# Maturing a nanobody against the thioredoxin domain of DsbE

The target is the thioredoxin domain of the thiol:disulfide interchange protein DsbE from *Xylella fastidiosa*.

Target sequence: ALLGKPAPNFSLPLLHDPSLQISNTDLAGAPYLLHVWGSWCAACATEQPVLTHFALSKRVRVIGYNWKDRREDALQWLEQLGNPYLAVVSDPEGKTAMDWGVTAAPTTFLIDGRGIVRWHHKGALNQQIIEHKLLPILA

Starting nanobody sequence: QVQLQESGGGLVQPGGSLRLSCAASGTNVRRSLMGWYRQAPGKERELVASINSFGLIWYAESVEGRFTISRDNVKNTLYLQMNSLKPEDTAMYYCRDVDRSSWGQGTQVTVSS

The predicted pose of the binder on its target:
Amino acid sequence: ALLGKPAPNFSLPLLHDPSLQISNTDLAGAPYLLHVWGSWCAACATEQPVLTHFALSKRVRVIGYNWKDRREDALQWLEQLGNPYLAVVSDPEGKTAMDWGVTAAPTTFLIDGRGIVRWHHKGALNQQIIEHKLLPILA
Amino acid sequence: QVQLQESGGGLVQPGGSLRLSCAASGTNVRRSLMGWYRQAPGKERELVASINSFGLIWYAESVEGRFTISRDNVKNTLYLQMNSLKPEDTAMYYCRDVDRSSWGQGTQVTVSS
């Protein structure tokens, strides 16, 4: 439903420093993935090695969107599993995610440098999805 | 209040190098998501490099392998080392503290023969 349209606005606190916020307009100027996850999400944990290896390729900025989660749990999860994200925003009650139509984690959006949604994937990423669906859009 | 002051721009021939500096006050470059942006005449401002508080770095494909972002936490200064410059790198370059939505005034880089 959002494909080809401007991404919904958000302005959310940073997970690592809640006194600061990042908005979607702060992220303009280059493409990014917005990756919706939670420490409670088993599929997110299974996905983590694939996402981390892709983030290390630096083909695109990967922005974490911590959804319906407790901050302490999210921080511990990142410490234990690794942090592939350039920045992580926090939406602990999930209100902003409703504008994005998010109903489950993991969910990934690709947003271009002008803020347009170019790709949406519900469910865990794997190497085949990255290689055959995501990378062609980035090329 | 955050203040960002860029310097180091200038005129350079293709293939040359420049090092841009961004002196910061009112913020800590080590603790912020910092970025270098550029805007050529008639074009939208684009992100060319970023570095977060953990040292994770990202580069635009157009500059990968040629530009290096770094910071000096003691001097509270962000750098952009630009090597193998091309005419298409000509632009006004801006430093930004993304966490605080703050911009510098910019420094001009011109690459021409």

Every structure and every binding effect described here is a computational prediction, not a measurement. Residues are numbered sequentially along each chain.

## Candidate 1: N52I

The first mutation is in CDR2 of the nanobody. In the starting design, the side chain of N52 hydrogen-bonds to the backbone of the target's L86, in a loop, and also rests against that leucine. Isoleucine is similar in size but cannot form hydrogen bonds through its side chain.

Computed binding goes down sharply, so the starting design remains the baseline. The model finds no reliable placement for I52, so its new contacts cannot be read. The likely reason is the lost hydrogen bond: a greasy side chain may suit L86 itself, but it leaves the backbone beside it without a partner.

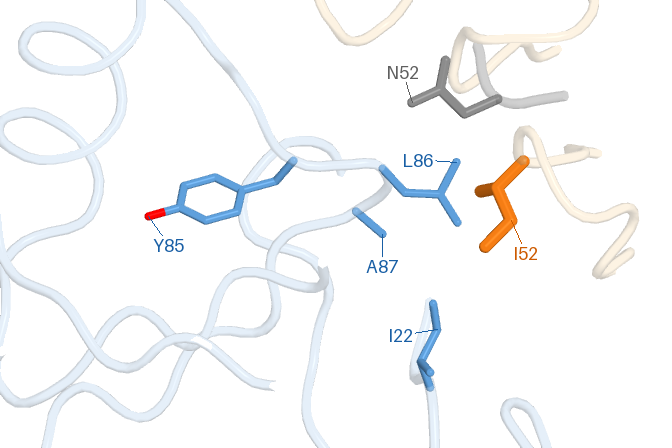
N52I in CDR2, drawn with target residues I22, Y85, L86 and A87; the old side chain is gray, the new one orange and the target blue. Dashes in these pictures mark polar contacts in a single prediction; the description keeps to bonds found in a majority of the models.

## Candidate 2: F54Y

Also in CDR2, F54 sits against the target's H16. The mutation to tyrosine keeps the aromatic ring and adds a hydroxyl group.

By the model, this candidate is more likely to bind, and F54Y is carried into the baseline. Y54 now contacts the target's N83, hydrogen-bonding to its side chain and to the backbone of both N83 and Y85. The added polar group probably helps, since this target loop offers several hydrogen-bonding partners.

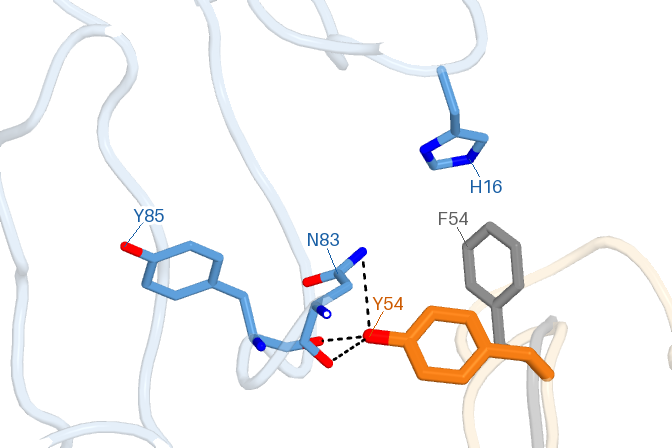
F54Y in CDR2, with target residues H16, N83 and Y85.

## Candidate 3: L56T

L56, two positions along in CDR2, packs against the target's L86. Threonine is smaller and more polar.

The mutation is predicted to be strongly harmful, and the baseline keeps L56. T56 makes only slight contact with L86. Elsewhere, the binder's E44 no longer packs on the target's R114, and Y54 trades its hydrogen bonds with N83 for one to H16. A plausible cause is the loss of hydrophobic bulk against a leucine.

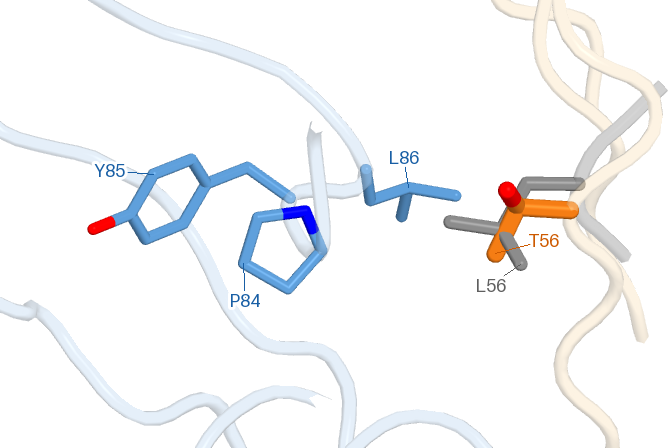
L56T in CDR2, with target residues P84, Y85 and L86.

## Candidate 4: R100L

In CDR3, R100 lies along the target's L20, a loop residue. The mutation to leucine removes the positive charge and would seem to offer L20 a greasy partner.

Predicted affinity decreases by a wide margin, and R100 stays in the baseline. The modelled position of L100 is too uncertain to interpret. The contacts do not explain the size of the drop; they show only that matching leucine with leucine is not enough here.

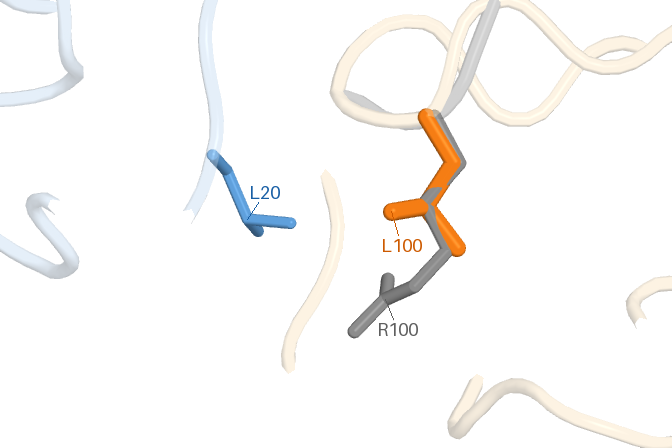
R100L in CDR3, with target residue L20.

## Candidate 5: D99S

The neighboring CDR3 residue, D99, packs against the target's L14. Serine is smaller and has no charge.

This mutation is computed to be favorable, and D99S joins the baseline. S99 packs on the target's L20 instead of L14. The backbone of the binder's I57 gains a hydrogen bond to the target's K58, while Y54 loses its bond to the backbone of N83. The gain may come from removing a charged group that had only a hydrophobic side chain beside it.

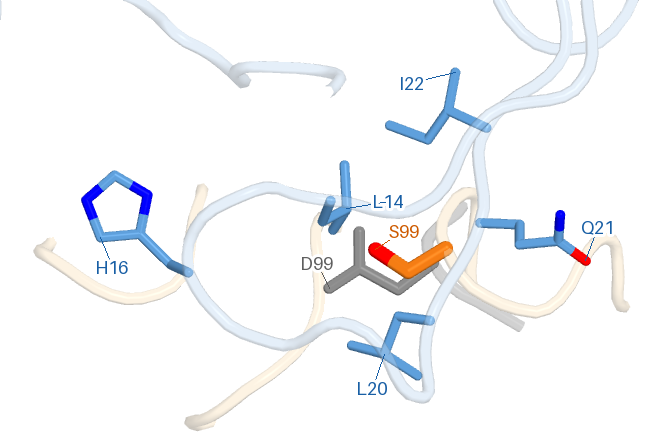
D99S in CDR3, with target residues L14, H16, L20, Q21 and I22.

## Candidate 6: N28T + V29I + V98I

Three mutations arrive together. N28 and V29, in CDR1, have no lasting contact with the target. V98, in CDR3, packs on the target's D26, a helix residue. Isoleucine at 98 is slightly larger and just as hydrophobic.

Computed binding goes up, and all three mutations enter the baseline. T28 and I29 still make no steady contact, and I98 keeps its place on D26. The binder's R31 now reaches the target's D17, a pairing of opposite charges. Because the mutations were made together, the improvement cannot be assigned to any one of them.

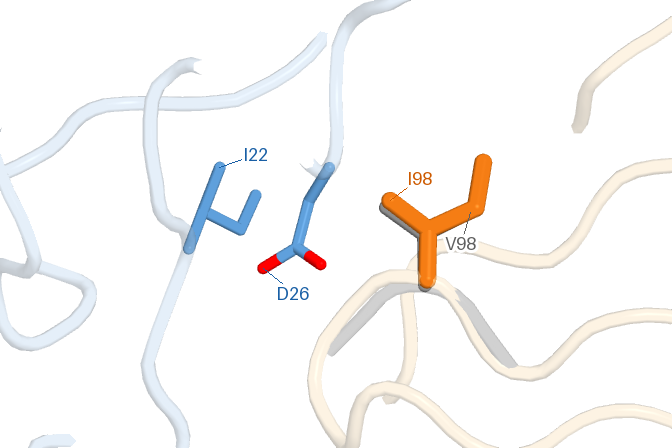
V98I in CDR3, with target residues I22 and D26.

## Candidate 7: Y54Q

Position 54 is changed again. In the baseline, Y54 packs on the target's N83, hydrogen-bonds to its side chain and bonds to the backbone of Y85. Glutamine is polar but not aromatic.

The mutation is predicted to be harmless, neither a gain nor a loss worth noting, and the baseline keeps Y54. Yet Q54 has no steady contact with the target at all. The contacts do not explain why so little changes; the hydrogen bonds of Y54 may count for less than they appear to.

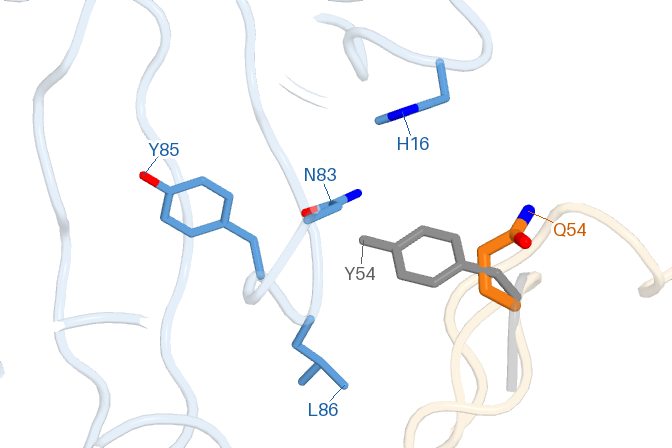
Y54Q in CDR2, with target residues H16, N83, Y85 and L86.

## Candidate 8: N52V + L56F + I98A

This candidate combines two CDR2 mutations with one in CDR3. N52 holds the backbone of the target's L86, L56 lightly touches P84, Y85 and L86, and I98 packs on D26.

By the model, the combination is much less likely to bind, and none of it is kept. V52 and A98 make only slight contact, and F56 touches its neighbors no more firmly than L56 did. New contacts appear, including a hydrogen bond from the binder's Y37 to the backbone of the target's A28, but L47 no longer packs on G29 and Y54 loses N83. Losing the polar group at 52 probably contributes, as N52I also fared badly, but the shares of the three cannot be separated.

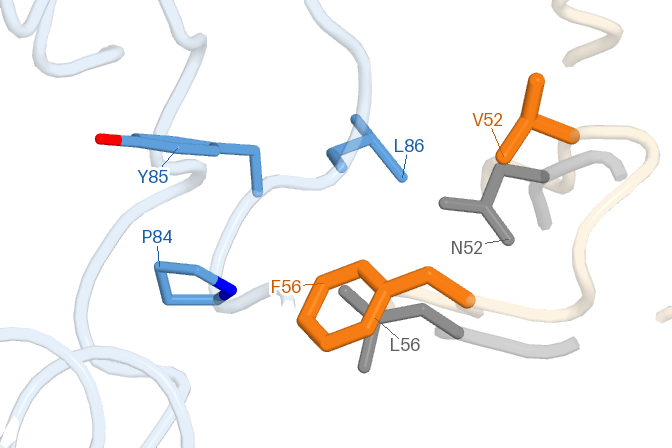
L56F and N52V in CDR2, with target residues P84, Y85 and L86.

## Candidate 9: I98R

I98 is now tested alone. It packs on the target's D26, so a positively charged arginine might look like a natural match for that acid.

The mutation is computed to be very unfavorable, and I98 remains. R98 has no dependable modelled position. The binder's R96 already forms a salt bridge with D26, so a second arginine may add bulk and charge without meeting a new need.

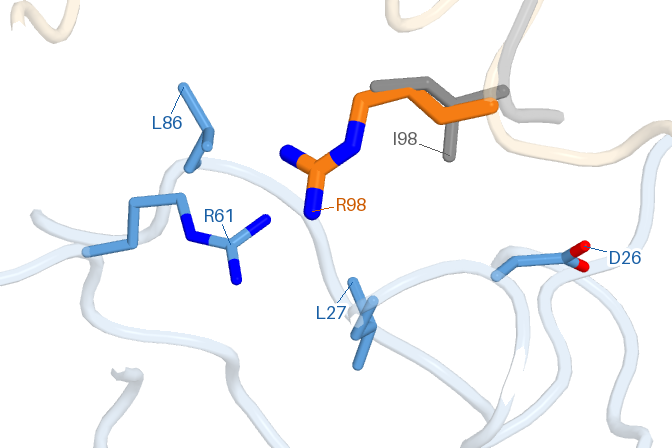
I98R in CDR3, laid onto the baseline's pose, with target residues D26, L27, R61 and L86.

## Candidate 10: W58M

W58, in CDR2, packs across the target's A30, V60 and R61, and its side chain hydrogen-bonds to the backbone of the target's K58. Methionine is hydrophobic too, but narrower and not aromatic.

Predicted affinity falls heavily, and the baseline keeps W58. The model gives no trustworthy placement for M58. Methionine probably cannot replace both the broad ring surface and the hydrogen bond of tryptophan.

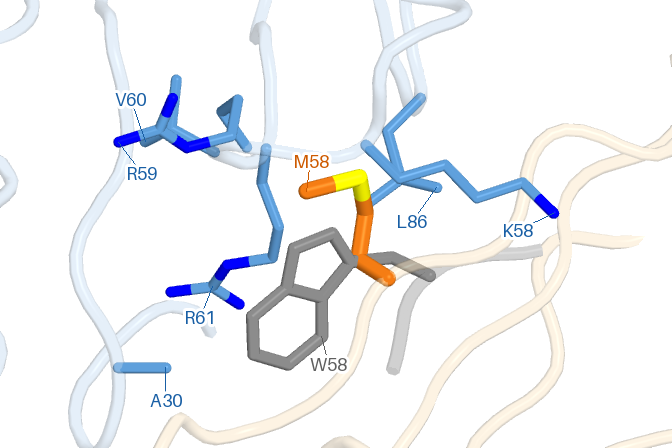
W58M in CDR2, with target residues A30, K58, R59, V60, R61 and L86.

## Candidate 11: S50N

S50, at the edge of CDR2, only brushes the target's R61 and L86. Asparagine is longer and still polar.

Computed binding stays about level, so the baseline is unchanged. N50 does hydrogen-bond to R61 and pack on L86, and the binder's L33 picks up contact with the target's I22. The contacts do not show why these additions bring no predicted benefit.

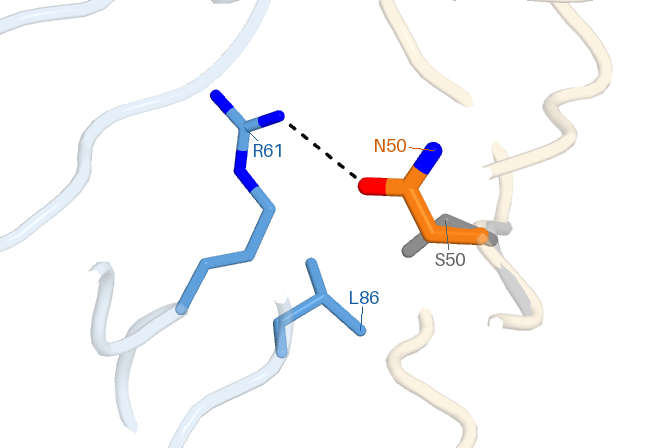
S50N in CDR2, with target residues R61 and L86.

## Candidate 12: S99D

This mutation restores the original aspartate at 99, now in the company of the later mutations. S99 packs on the target's L20, and its backbone pairs with that of Q21.

The change is predicted to be severely harmful, and S99 stays. D99 moves back to L14. The binder's R31 loses its contact and salt bridge with the target's D17, and the backbone of I57 loses its bond to K58. As before, a negative charge seems poorly suited to this leucine-lined spot.

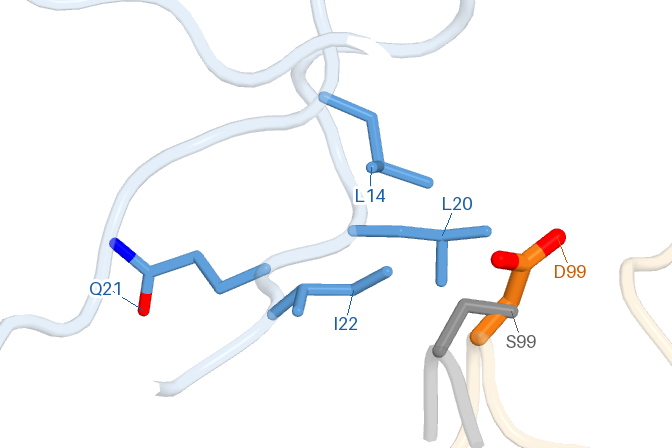
S99D in CDR3, with target residues L14, L20, Q21 and I22.

## Candidate 13: Y54F + I57L + S101F

Three positions change together. Y54 bonds with N83 and the backbone of Y85, I57 offers its backbone to the target's K58, and S101, in CDR3, hydrogen-bonds to D26.

By the model, binding becomes far less likely, and all three mutations are dropped. None of the new side chains can be placed with confidence. S101F swaps a small polar residue for a large greasy one beside an acid, which may be costly, but this candidate alone cannot show which mutation does the damage.

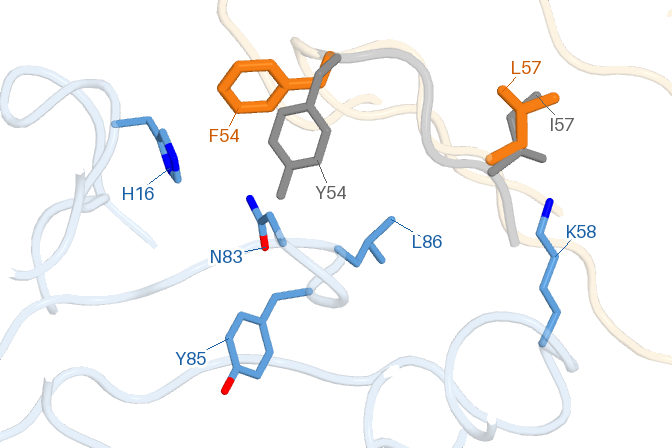
Y54F and I57L in CDR2, with target residues H16, K58, N83, Y85 and L86.

## Candidate 14: S99E

Glutamate carries the same charge as aspartate on a longer side chain. It replaces S99, which sits on the target's L20 and pairs through its backbone with Q21.

The mutation is computed to be unfavorable, though less drastically than S99D, and the baseline stands. E99 packs on L14, and the R31 contacts with D17 and the I57 backbone bond to K58 disappear again. Y54 regains a hydrogen bond to the backbone of N83. The shared feature of both acids is their negative charge, the likeliest source of the trouble.

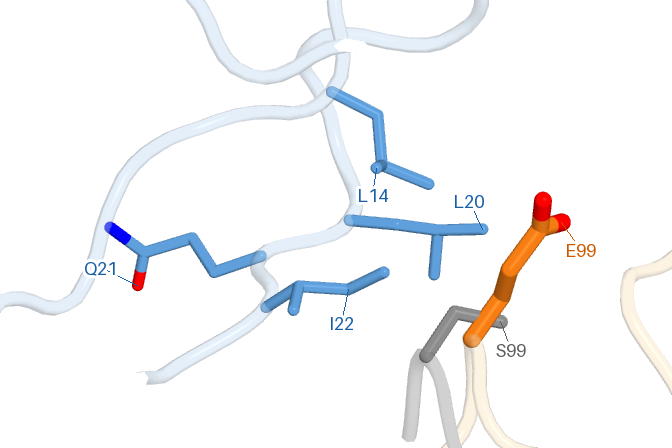
S99E in CDR3, with target residues L14, L20, Q21 and I22.

## Candidate 15: R31L + L33V + R100K

In CDR1, R31 forms a salt bridge with the target's D17 and L33 packs on L86. In CDR3, R100 packs on L20. The mutations remove a charge, trim a hydrophobic side chain and exchange one positive residue for another.

Predicted affinity drops steeply, and the baseline keeps all three original residues. No clear position emerges for any replacement. Losing the charge opposite D17 could hurt, but the effects remain entangled.

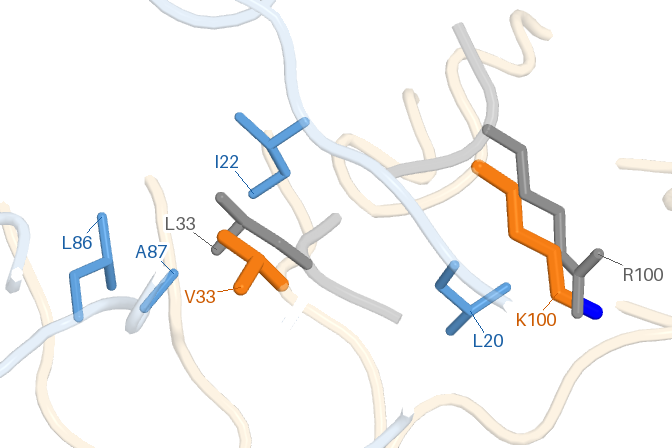
L33V in CDR1 and R100K in CDR3, with target residues L20, I22, L86 and A87.

## Candidate 16: N52T

N52 again holds the target's L86 by packing and by a hydrogen bond to its backbone. Threonine is a subtler replacement than isoleucine: it keeps a polar group, but a shorter one.

Even so, the mutation is predicted to be highly harmful, and N52 stays. T52 still packs on L86 but no longer hydrogen-bonds to it. The binder's W58 shifts toward L86 and off V60, and R31 loses D17. This suggests that packing alone cannot stand in for asparagine's hydrogen bond.

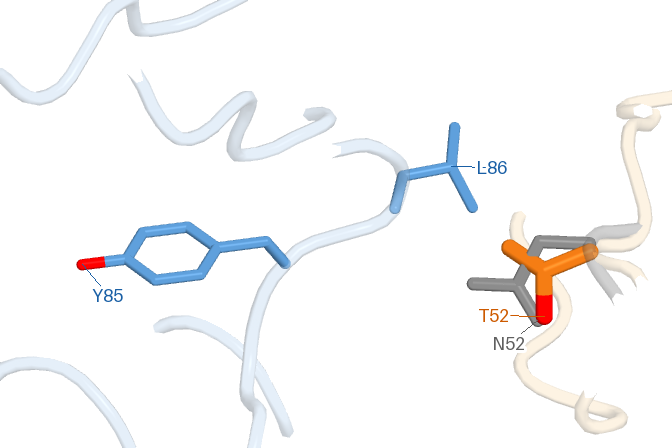
N52T in CDR2, with target residues Y85 and L86.

## Candidate 17: S101Y

S101 hydrogen-bonds to the target's D26. Tyrosine keeps a hydroxyl group but is far bulkier.

Computed binding goes down by a large amount, and S101 is retained. Y101 bonds to the target's S11 and packs on D26, but R96 loses its hydrogen bond to the D26 backbone, W58 comes away from V60, and I57 loses K58. The side chain is probably too large for this position.

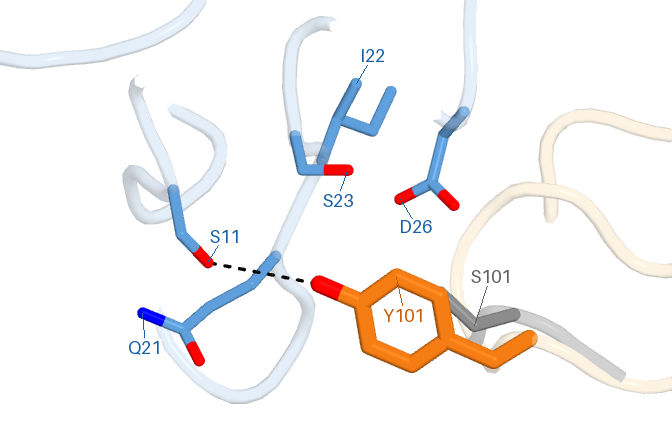
S101Y in CDR3, with target residues S11, Q21, I22, S23 and D26.

## The final design

The overall best is the baseline set by candidate 6, carrying F54Y, D99S, N28T, V29I and V98I. It is predicted to bind far better than the starting design.

Final nanobody sequence: QVQLQESGGGLVQPGGSLRLSCAASGTTIRRSLMGWYRQAPGKERELVASINSYGLIWYAESVEGRFTISRDNVKNTLYLQMNSLKPEDTAMYYCRDISRSSWGQGTQVTVSS

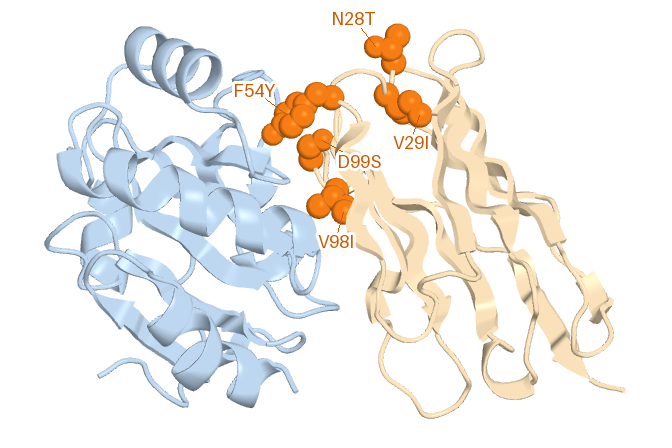
The whole final complex, with the target in pale blue, the binder in pale orange and the side chains that differ from the start as orange spheres.

## What this target wants from a binder

The predictions favor asparagine at 52, where its side chain can hydrogen-bond to the backbone of the target's L86; isoleucine and threonine both fail there. Next to it, leucine at 56 is favored over the smaller, more polar threonine. At 58, the predictions favor a broad aromatic residue, tryptophan, over methionine against A30, V60 and R61.

In CDR3, they favor a small, uncharged residue at 99, near L14 and L20, and disfavor acids there. Small serine at 101 suits D26 better than tyrosine does. A compact hydrophobic residue at 98 is preferred to arginine, though the benefit of isoleucine over valine was never isolated. Arginine at 100 is favored over leucine for reasons the contacts leave unclear; lysine was tried only in company.

Some positions are more forgiving. At 54, tyrosine improves on phenylalanine, yet glutamine does about as well as tyrosine. At 50, an extra hydrogen bond brings no predicted gain. R31 opposite D17 looks useful, but its value was never tested alone. The broader lesson is to protect the contacts around L86 and D26, keep negative charge away from the leucines, and not assume that a new contact means better binding.